# Side-chain swaps in a nanobody designed against the ribonuclease VapC

Target, VapC: MPAIDTNVLVRYLIADDRKQFETAKQFIEEAITNEALFIPVSVSVELEWVLRSLYEVKKAMIITTFNRLLEAREIEFQEESAIEIALSLYADNNADFADCLHIASAQTQGRVPLVTLDRKASRIEGAKLLV

Starting nanobody: EVQLVESGGGVVQPGRSLRLSCAASGFTFGLSGMHWVRQAPGKGLEWIGNINLADMTDYNPSLKSLVTISRDDSTNTLYLQMNSLRAEDTAIYYCAREGDYTSELGYWGKGTLVTVSS

Co-folded model of the target and the binder:
Amino acid sequence: MPAIDTNVLVRYLIADDRKQFETAKQFIEEAITNEALFIPVSVSVELEWVLRSLYEVKKAMIITTFNRLLEAREIEFQEESAIEIALSLYADNNADFADCLHIASAQTQGRVPLVTLDRKASRIEGAKLLV
Amino acid sequence: EVQLVESGGGVVQPGRSLRLSCAASGFTFGLSGMHWVRQAPGKGLEWIGNINLADMTDYNPSLKSLVTISRDDSTNTLYLQMNSLRAEDTAIYYCAREGDYTSELGYWGKGTLVTVSS
């Protein structure tokens, strides 16, 4: 079961370069046909940043994109439960996705509170502002 | 087996609106970008637009104000909304997966005929 780097996944999702898309598509389809495709948690964090910062994809559409990937049985996310919780926190709050994931990872590991200096993140249950 | 079934075509009067559907099966629809293309009688294929996996849409500049592409992953259905239809919009309309859109040996649906006439 191969893992995918952010740039390969972005070329497939955005499909803004035909040649790179075809290369990414061939890899992804072969991986899915043979077994499954693995998304490291660090790739998940980078994917959100790329979509938001480089492609100006709106928050709601970023969440939809992740849910689309999560619903595919041929795709495995590292820390999938934390990713799902993070997306829910991200949808309901003003904190960045990465902060939501930090909190979600702490929750899934029974390691709350997440201590932070970020006021937006500190408002989420499971986080605590360092004073 | 990949299947793409376009529907919603028919005879319509100029100025009217029409929504076409593309029902997909035999592949993971939620992991595929999609295109709409059309072919007018005696003409080559004309690209209408696409929708990618981040729900970003891109359109043929000549059609941009007249069309909207959307998708519903829960029903494996792609949509094309067309407004202010003109006689030159008479064509067979096809949907295709990203990567199959090119004229190479990609898979295409059978198409649905739209005729715009008085």

Residues were numbered sequentially along each chain, without an antibody numbering scheme. Every structure was computed, and every effect came from comparing predicted interfaces rather than from measurement.

The site on VapC was mostly helical. It offered nonpolar side chains, including Leu13, Ile14, Phe21 and Met61, alongside charged ones such as Arg18, Lys25 and Arg68. The nanobody's CDR2 loop lay against target residues Tyr12 to Ile14 and reached across to Met61 and Arg68. CDR1 formed a backbone hydrogen bond to target Tyr12, CDR3 rested on target Ala15, Arg18 and Phe21, and the framework residue Asp73 paired with target Arg68.

1. The starting design served as the current lead. Glu98→Gly removed a CDR3 side chain that lay against target Ala15 and Phe21. Taken alone, the swap was predicted to make binding far less tight. The mutant could not be placed reliably on the target, but lost packing and a more flexible loop were plausible causes.

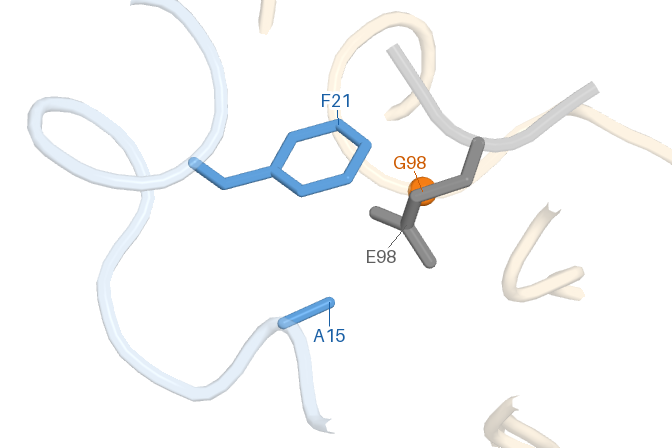
Glu98→Gly near target Ala15 and Phe21, with the old side chain in gray, the new residue in orange and target residues in blue. Dashes in these pictures mark polar contacts in a single prediction; the discussion ignores those that don't recur across predictions.

2. Ala54→Arg replaced a CDR2 methyl group that only grazed target Leu13, Ile14, Val57, Met61, Thr65 and Arg68. In models of the complex, the mutant bound far less favorably than the current lead. No dependable arrangement emerged. A long, positive side chain probably suited neither this largely nonpolar recess nor the neighboring target Arg68.

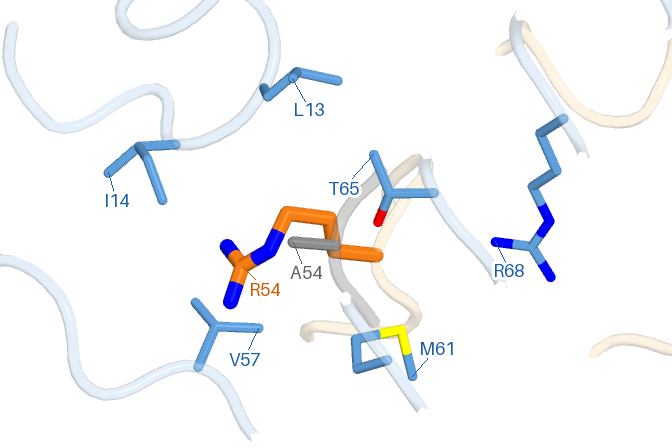
Ala54→Arg among target Leu13, Ile14, Val57, Met61, Thr65 and Arg68.

3. Glu98→Tyr put an aromatic ring where glutamate had met target Ala15 and Phe21. For this swap, predicted binding was lower, though the drop was smaller than with glycine. The new contacts were uncertain. Tyrosine may have preserved some packing while fitting less well than the flexible glutamate.

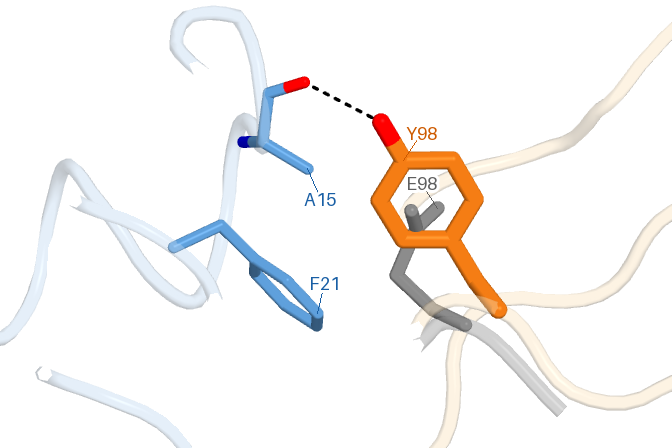
Glu98→Tyr beside target Ala15 and Phe21.

4. Asp55→Lys reversed the charge of a CDR2 residue that rested on target Met61 and formed a salt bridge with target Arg68. When the swap was modeled, the complex was strongly destabilized. Its geometry was unresolved, but an attraction to the arginine had presumably become a repulsion.

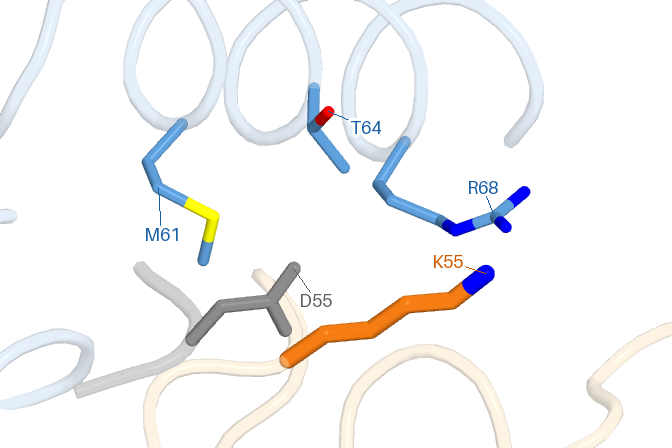
Asp55→Lys with target Met61, Thr64 and Arg68.

5. Gly99→Leu added a side chain where CDR3 had brushed target Phe21, Glu22 and Lys25. The swap was predicted to be highly unfavorable for binding. With no trustworthy placement, the cause could only be inferred: leucine may have crowded the target helix or prevented a backbone turn that glycine allowed. The starting design remained the current lead.

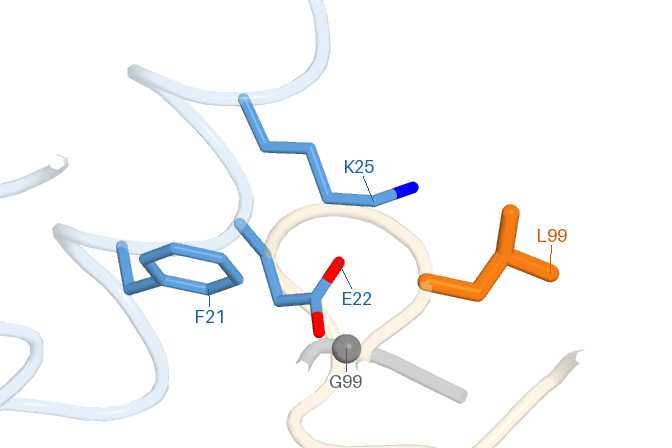
Gly99→Leu, superimposed on the earlier design's pose, with target Phe21, Glu22 and Lys25.

6. Met56→Leu in CDR2 was combined with Ser103→Val in CDR3. The methionine had touched target Val57, while the serine had made no consistent contact. Taken together, the swaps were predicted to tighten binding, and this mutant became the current lead. Leu56 still touched target Val57, and Val103 now lay against target Arg18, Phe21 and Glu22. The backbones of binder Gly99 and Tyr101 gained hydrogen bonds to target Lys25 and Gln26, respectively. Binder Leu31 moved from target Ala72 and Ile75 to Arg68, and binder Leu53 lost a backbone hydrogen bond to target Thr65. Valine's nonpolar branch may have seated CDR3 more closely, but neither swap was tested separately.

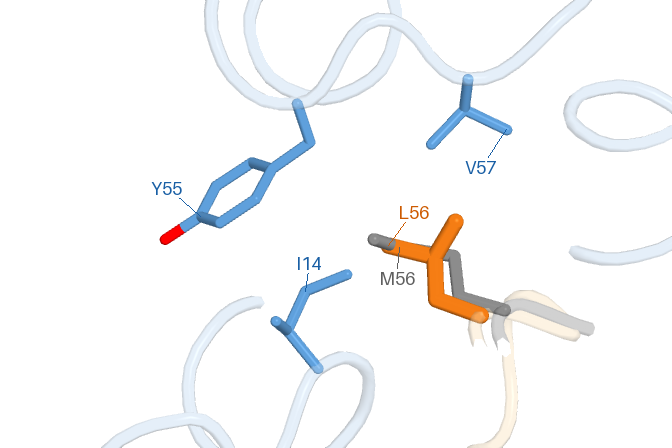
Met56→Leu near target Ile14, Tyr55 and Val57.

7. Leu53→His and Asp55→Tyr both altered CDR2. Leu53 had packed against target Tyr12 and Leu13, with its backbone hydrogen-bonded to target Leu13 and Arg68, while Asp55 had engaged target Met61 and Arg68. In models of the complex, the mutant bound far less favorably than the current lead. Its position on the target was uncertain. A polar ring on a nonpolar patch, the removal of the salt bridge, or both could have been responsible.

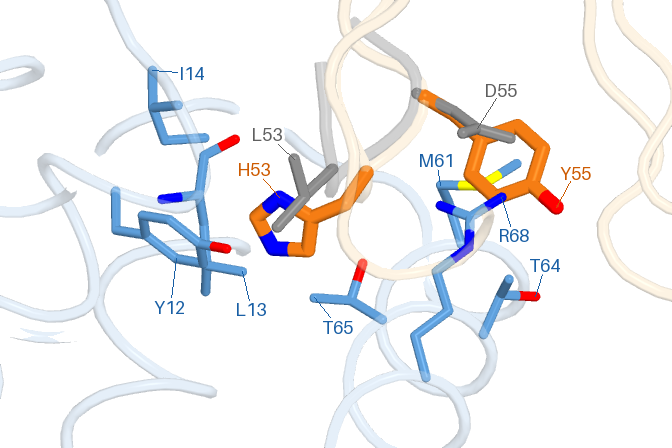
Leu53→His and Asp55→Tyr, superimposed on the earlier design's pose, with target Tyr12, Leu13, Ile14, Met61 and Arg68.

8. Ala54→Val enlarged the alanine that sat loosely among target Leu13, Ile14, Val57, Met61, Thr65 and Arg68. For this swap, predicted binding was higher, and the mutant became the current lead. Val54 reached target Leu51 and Thr65, although binder Asn52 no longer packed against target Leu13, nor binder Leu56 against target Val57. A compact nonpolar branch probably filled space that alanine had left empty.

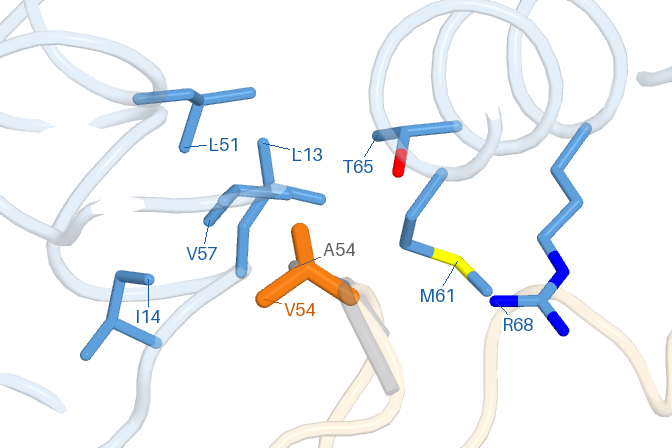
Ala54→Val among target Leu13, Ile14, Leu51, Val57, Met61, Thr65 and Arg68.

9. Asp55→Pro placed a rigid, uncharged ring where aspartate had met target Met61 and Arg68. When it was modeled, the complex was greatly destabilized. Proline kept the Met61 contact but gave up the salt bridge. Binder Leu53 lost its backbone bond to target Leu13, and binder Val54 exchanged its packing against target Leu51 and Thr65 for a backbone hydrogen bond to Thr65. Besides removing a charge, proline had apparently distorted the loop.

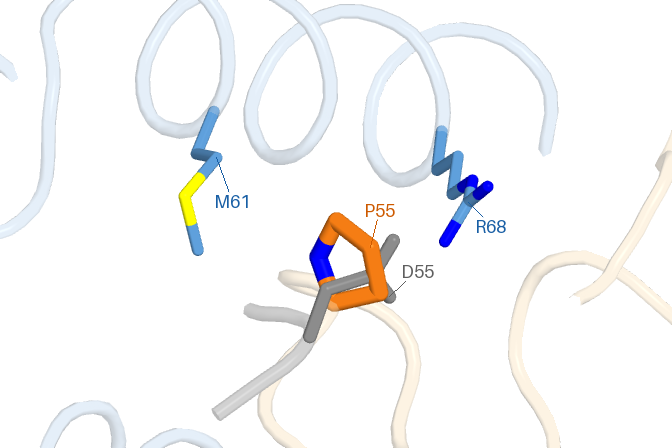
Asp55→Pro beside target Met61 and Arg68.

10. Asn52→Trp in CDR2 came with Thr102→Gly in CDR3. The asparagine had lain against target Ile14 and hydrogen-bonded to its backbone, whereas the threonine only skimmed target Glu22 and Lys25. The pair was predicted to be highly unfavorable for binding. No reliable complex was obtained. Tryptophan may have been too bulky to stand in for asparagine, although a looser CDR3 could also have contributed.

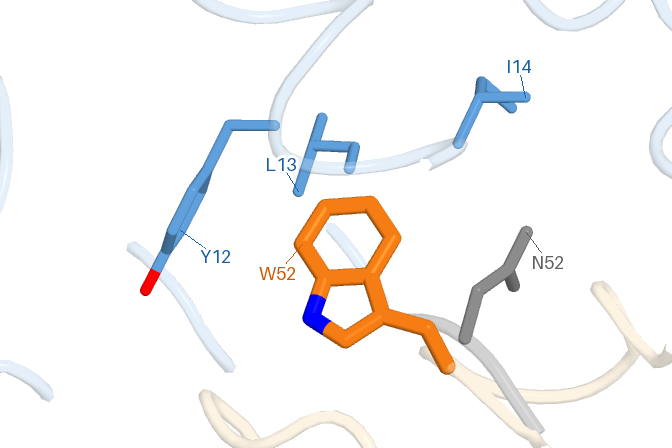
Asn52→Trp, superimposed on the earlier design's pose, with target Tyr12, Leu13 and Ile14.

11. Asn52→Arg and Asp55→Ser replaced the binder's polar partners for target Ile14 and Arg68. Taken together, they were expected to make binding far less tight than that of the current lead. Arg52 lay against target Ala15 and Phe21, and Ser55 against target Met61, but the Ile14 hydrogen bond and the Asp55 salt bridge were gone. So were the backbone bonds from binder Leu53 to target Leu13 and from binder Gly99 to target Lys25. A new salt bridge between binder Glu98 and target Lys25 apparently could not compensate.

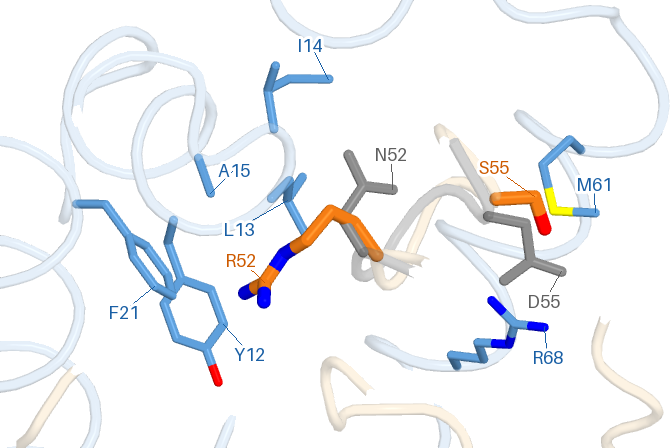
Asn52→Arg and Asp55→Ser with target Leu13, Ile14, Ala15, Phe21, Met61 and Arg68.

12. Asn52→Ala removed the amide that bonded to the backbone of target Ile14. In models of the complex, the mutant bound much less favorably. Ala52 scarcely reached target Leu13, Ile14 and Ala15. Binder Leu53 again lost its backbone bond to target Leu13, and binder Val54 shifted from target Leu51 to Leu13 and Ile14. This single swap suggested that asparagine held the neighboring CDR2 residues in register.

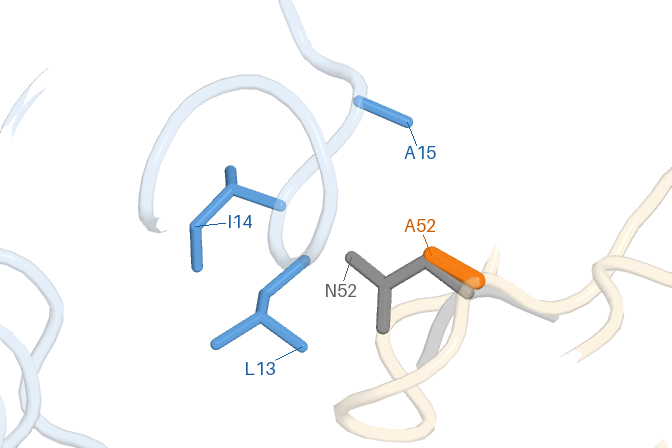
Asn52→Ala beside target Leu13, Ile14 and Ala15.

13. Val54→Ser put a small polar side chain where valine had packed against target Leu51 and Thr65. For this swap, computed binding was far lower. Serine hydrogen-bonded to Thr65, binder Asn52 and Leu56 regained their contacts with target Leu13 and Val57, and the backbone of binder Val103 bonded to target Glu22. These gains seemed to be worth less than filling the recess with a nonpolar group.

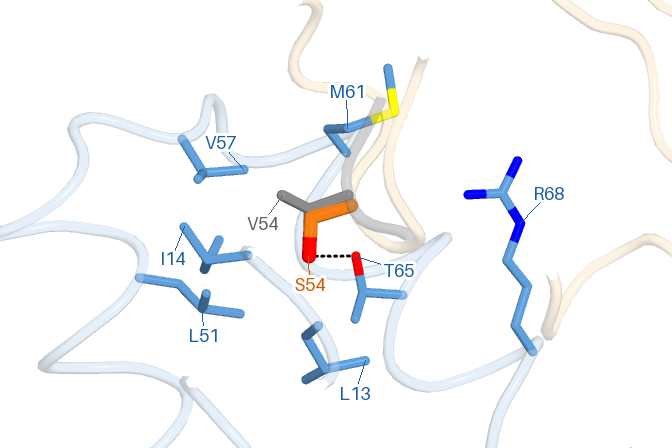
Val54→Ser among target Leu13, Ile14, Leu51, Val57, Met61, Thr65 and Arg68.

14. Leu53→Glu and Val54→Leu changed adjacent residues, the first resting on target Tyr12 and Leu13 and the second on target Leu51 and Thr65. When the pair was modeled, the complex was severely destabilized. The new contacts could not be assigned. Burying a charge at position 53 or overfilling the recess at 54 might each have explained the result.

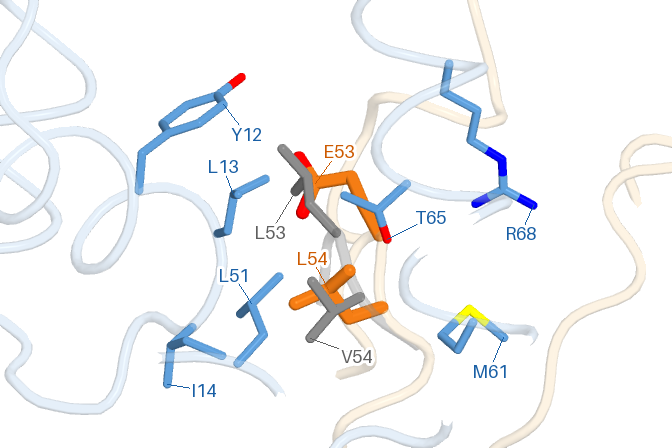
Leu53→Glu and Val54→Leu with target Tyr12, Leu13, Ile14, Leu51, Met61, Thr65 and Arg68.

15. Gly33→Met added a side chain at a CDR1 position that had lacked any lasting contact with the target. The swap was predicted to be favorable for binding, and the mutant became the current lead. Met33 packed against target Ala15 and Phe21, probably because its flexible, nonpolar chain could span the gap and adapt to that surface.

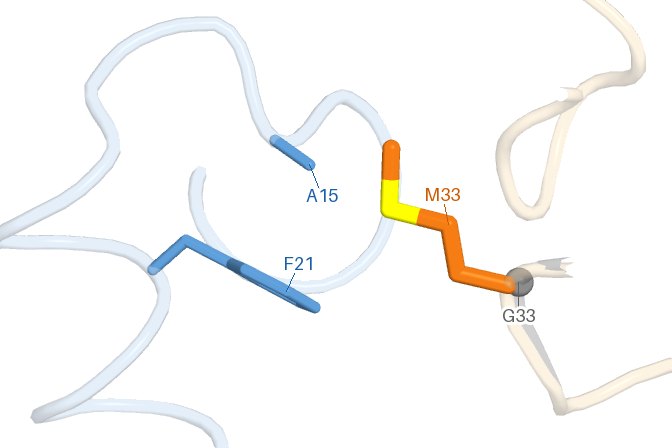
Gly33→Met beside target Ala15 and Phe21.

Mutant 15 was the best of the series. It carried Gly33→Met, Ala54→Val, Met56→Leu and Ser103→Val, and its predicted binding ranked far above that of the starting design. In its confidently modeled interface, binder Glu98 lay against target Phe21 and Lys25. Binder Tyr101 packed against target Glu29 and Glu30 and hydrogen-bonded to target Gln26, Glu29 and Thr33.

Final nanobody: EVQLVESGGGVVQPGRSLRLSCAASGFTFGLSMMHWVRQAPGKGLEWIGNINLVDLTDYNPSLKSLVTISRDDSTNTLYLQMNSLRAEDTAIYYCAREGDYTVELGYWGKGTLVTVSS

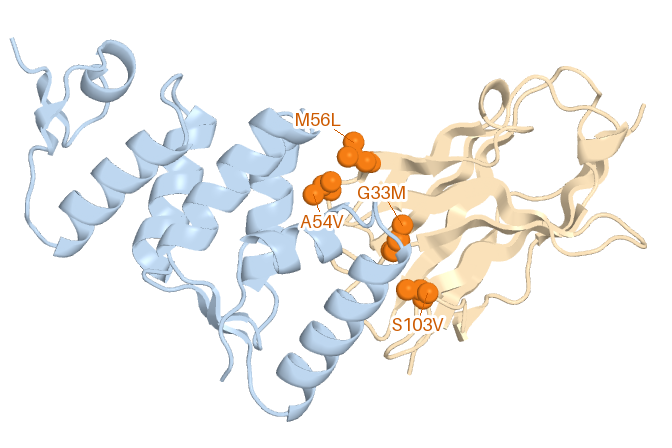
The final complex, with VapC in pale blue, the nanobody in pale orange and the side chains that differed from the start as orange spheres.

The predictions favored a binder anchored through CDR2. Asn52 bonded to the backbone of target Ile14, Leu53 covered target Tyr12 and Leu13, a compact nonpolar Val54 reached target Leu51 and Thr65, and an acidic Asp55 paired with target Arg68. The case for leucine at 53 was less direct, since it was never changed alone. Around target Phe21, the predictions favored a flexible nonpolar residue at binder position 33, glutamate at 98 and glycine at 99. Valine at 103 and leucine at 56 were supported only as a pair. The models argued against replacing Asn52, placing a charged or polar residue at 54, giving up the negative charge at 55, or adding bulk at 99. In these predictions, new polar contacts did not make up for losing the CDR2 backbone pairing or its nonpolar fit.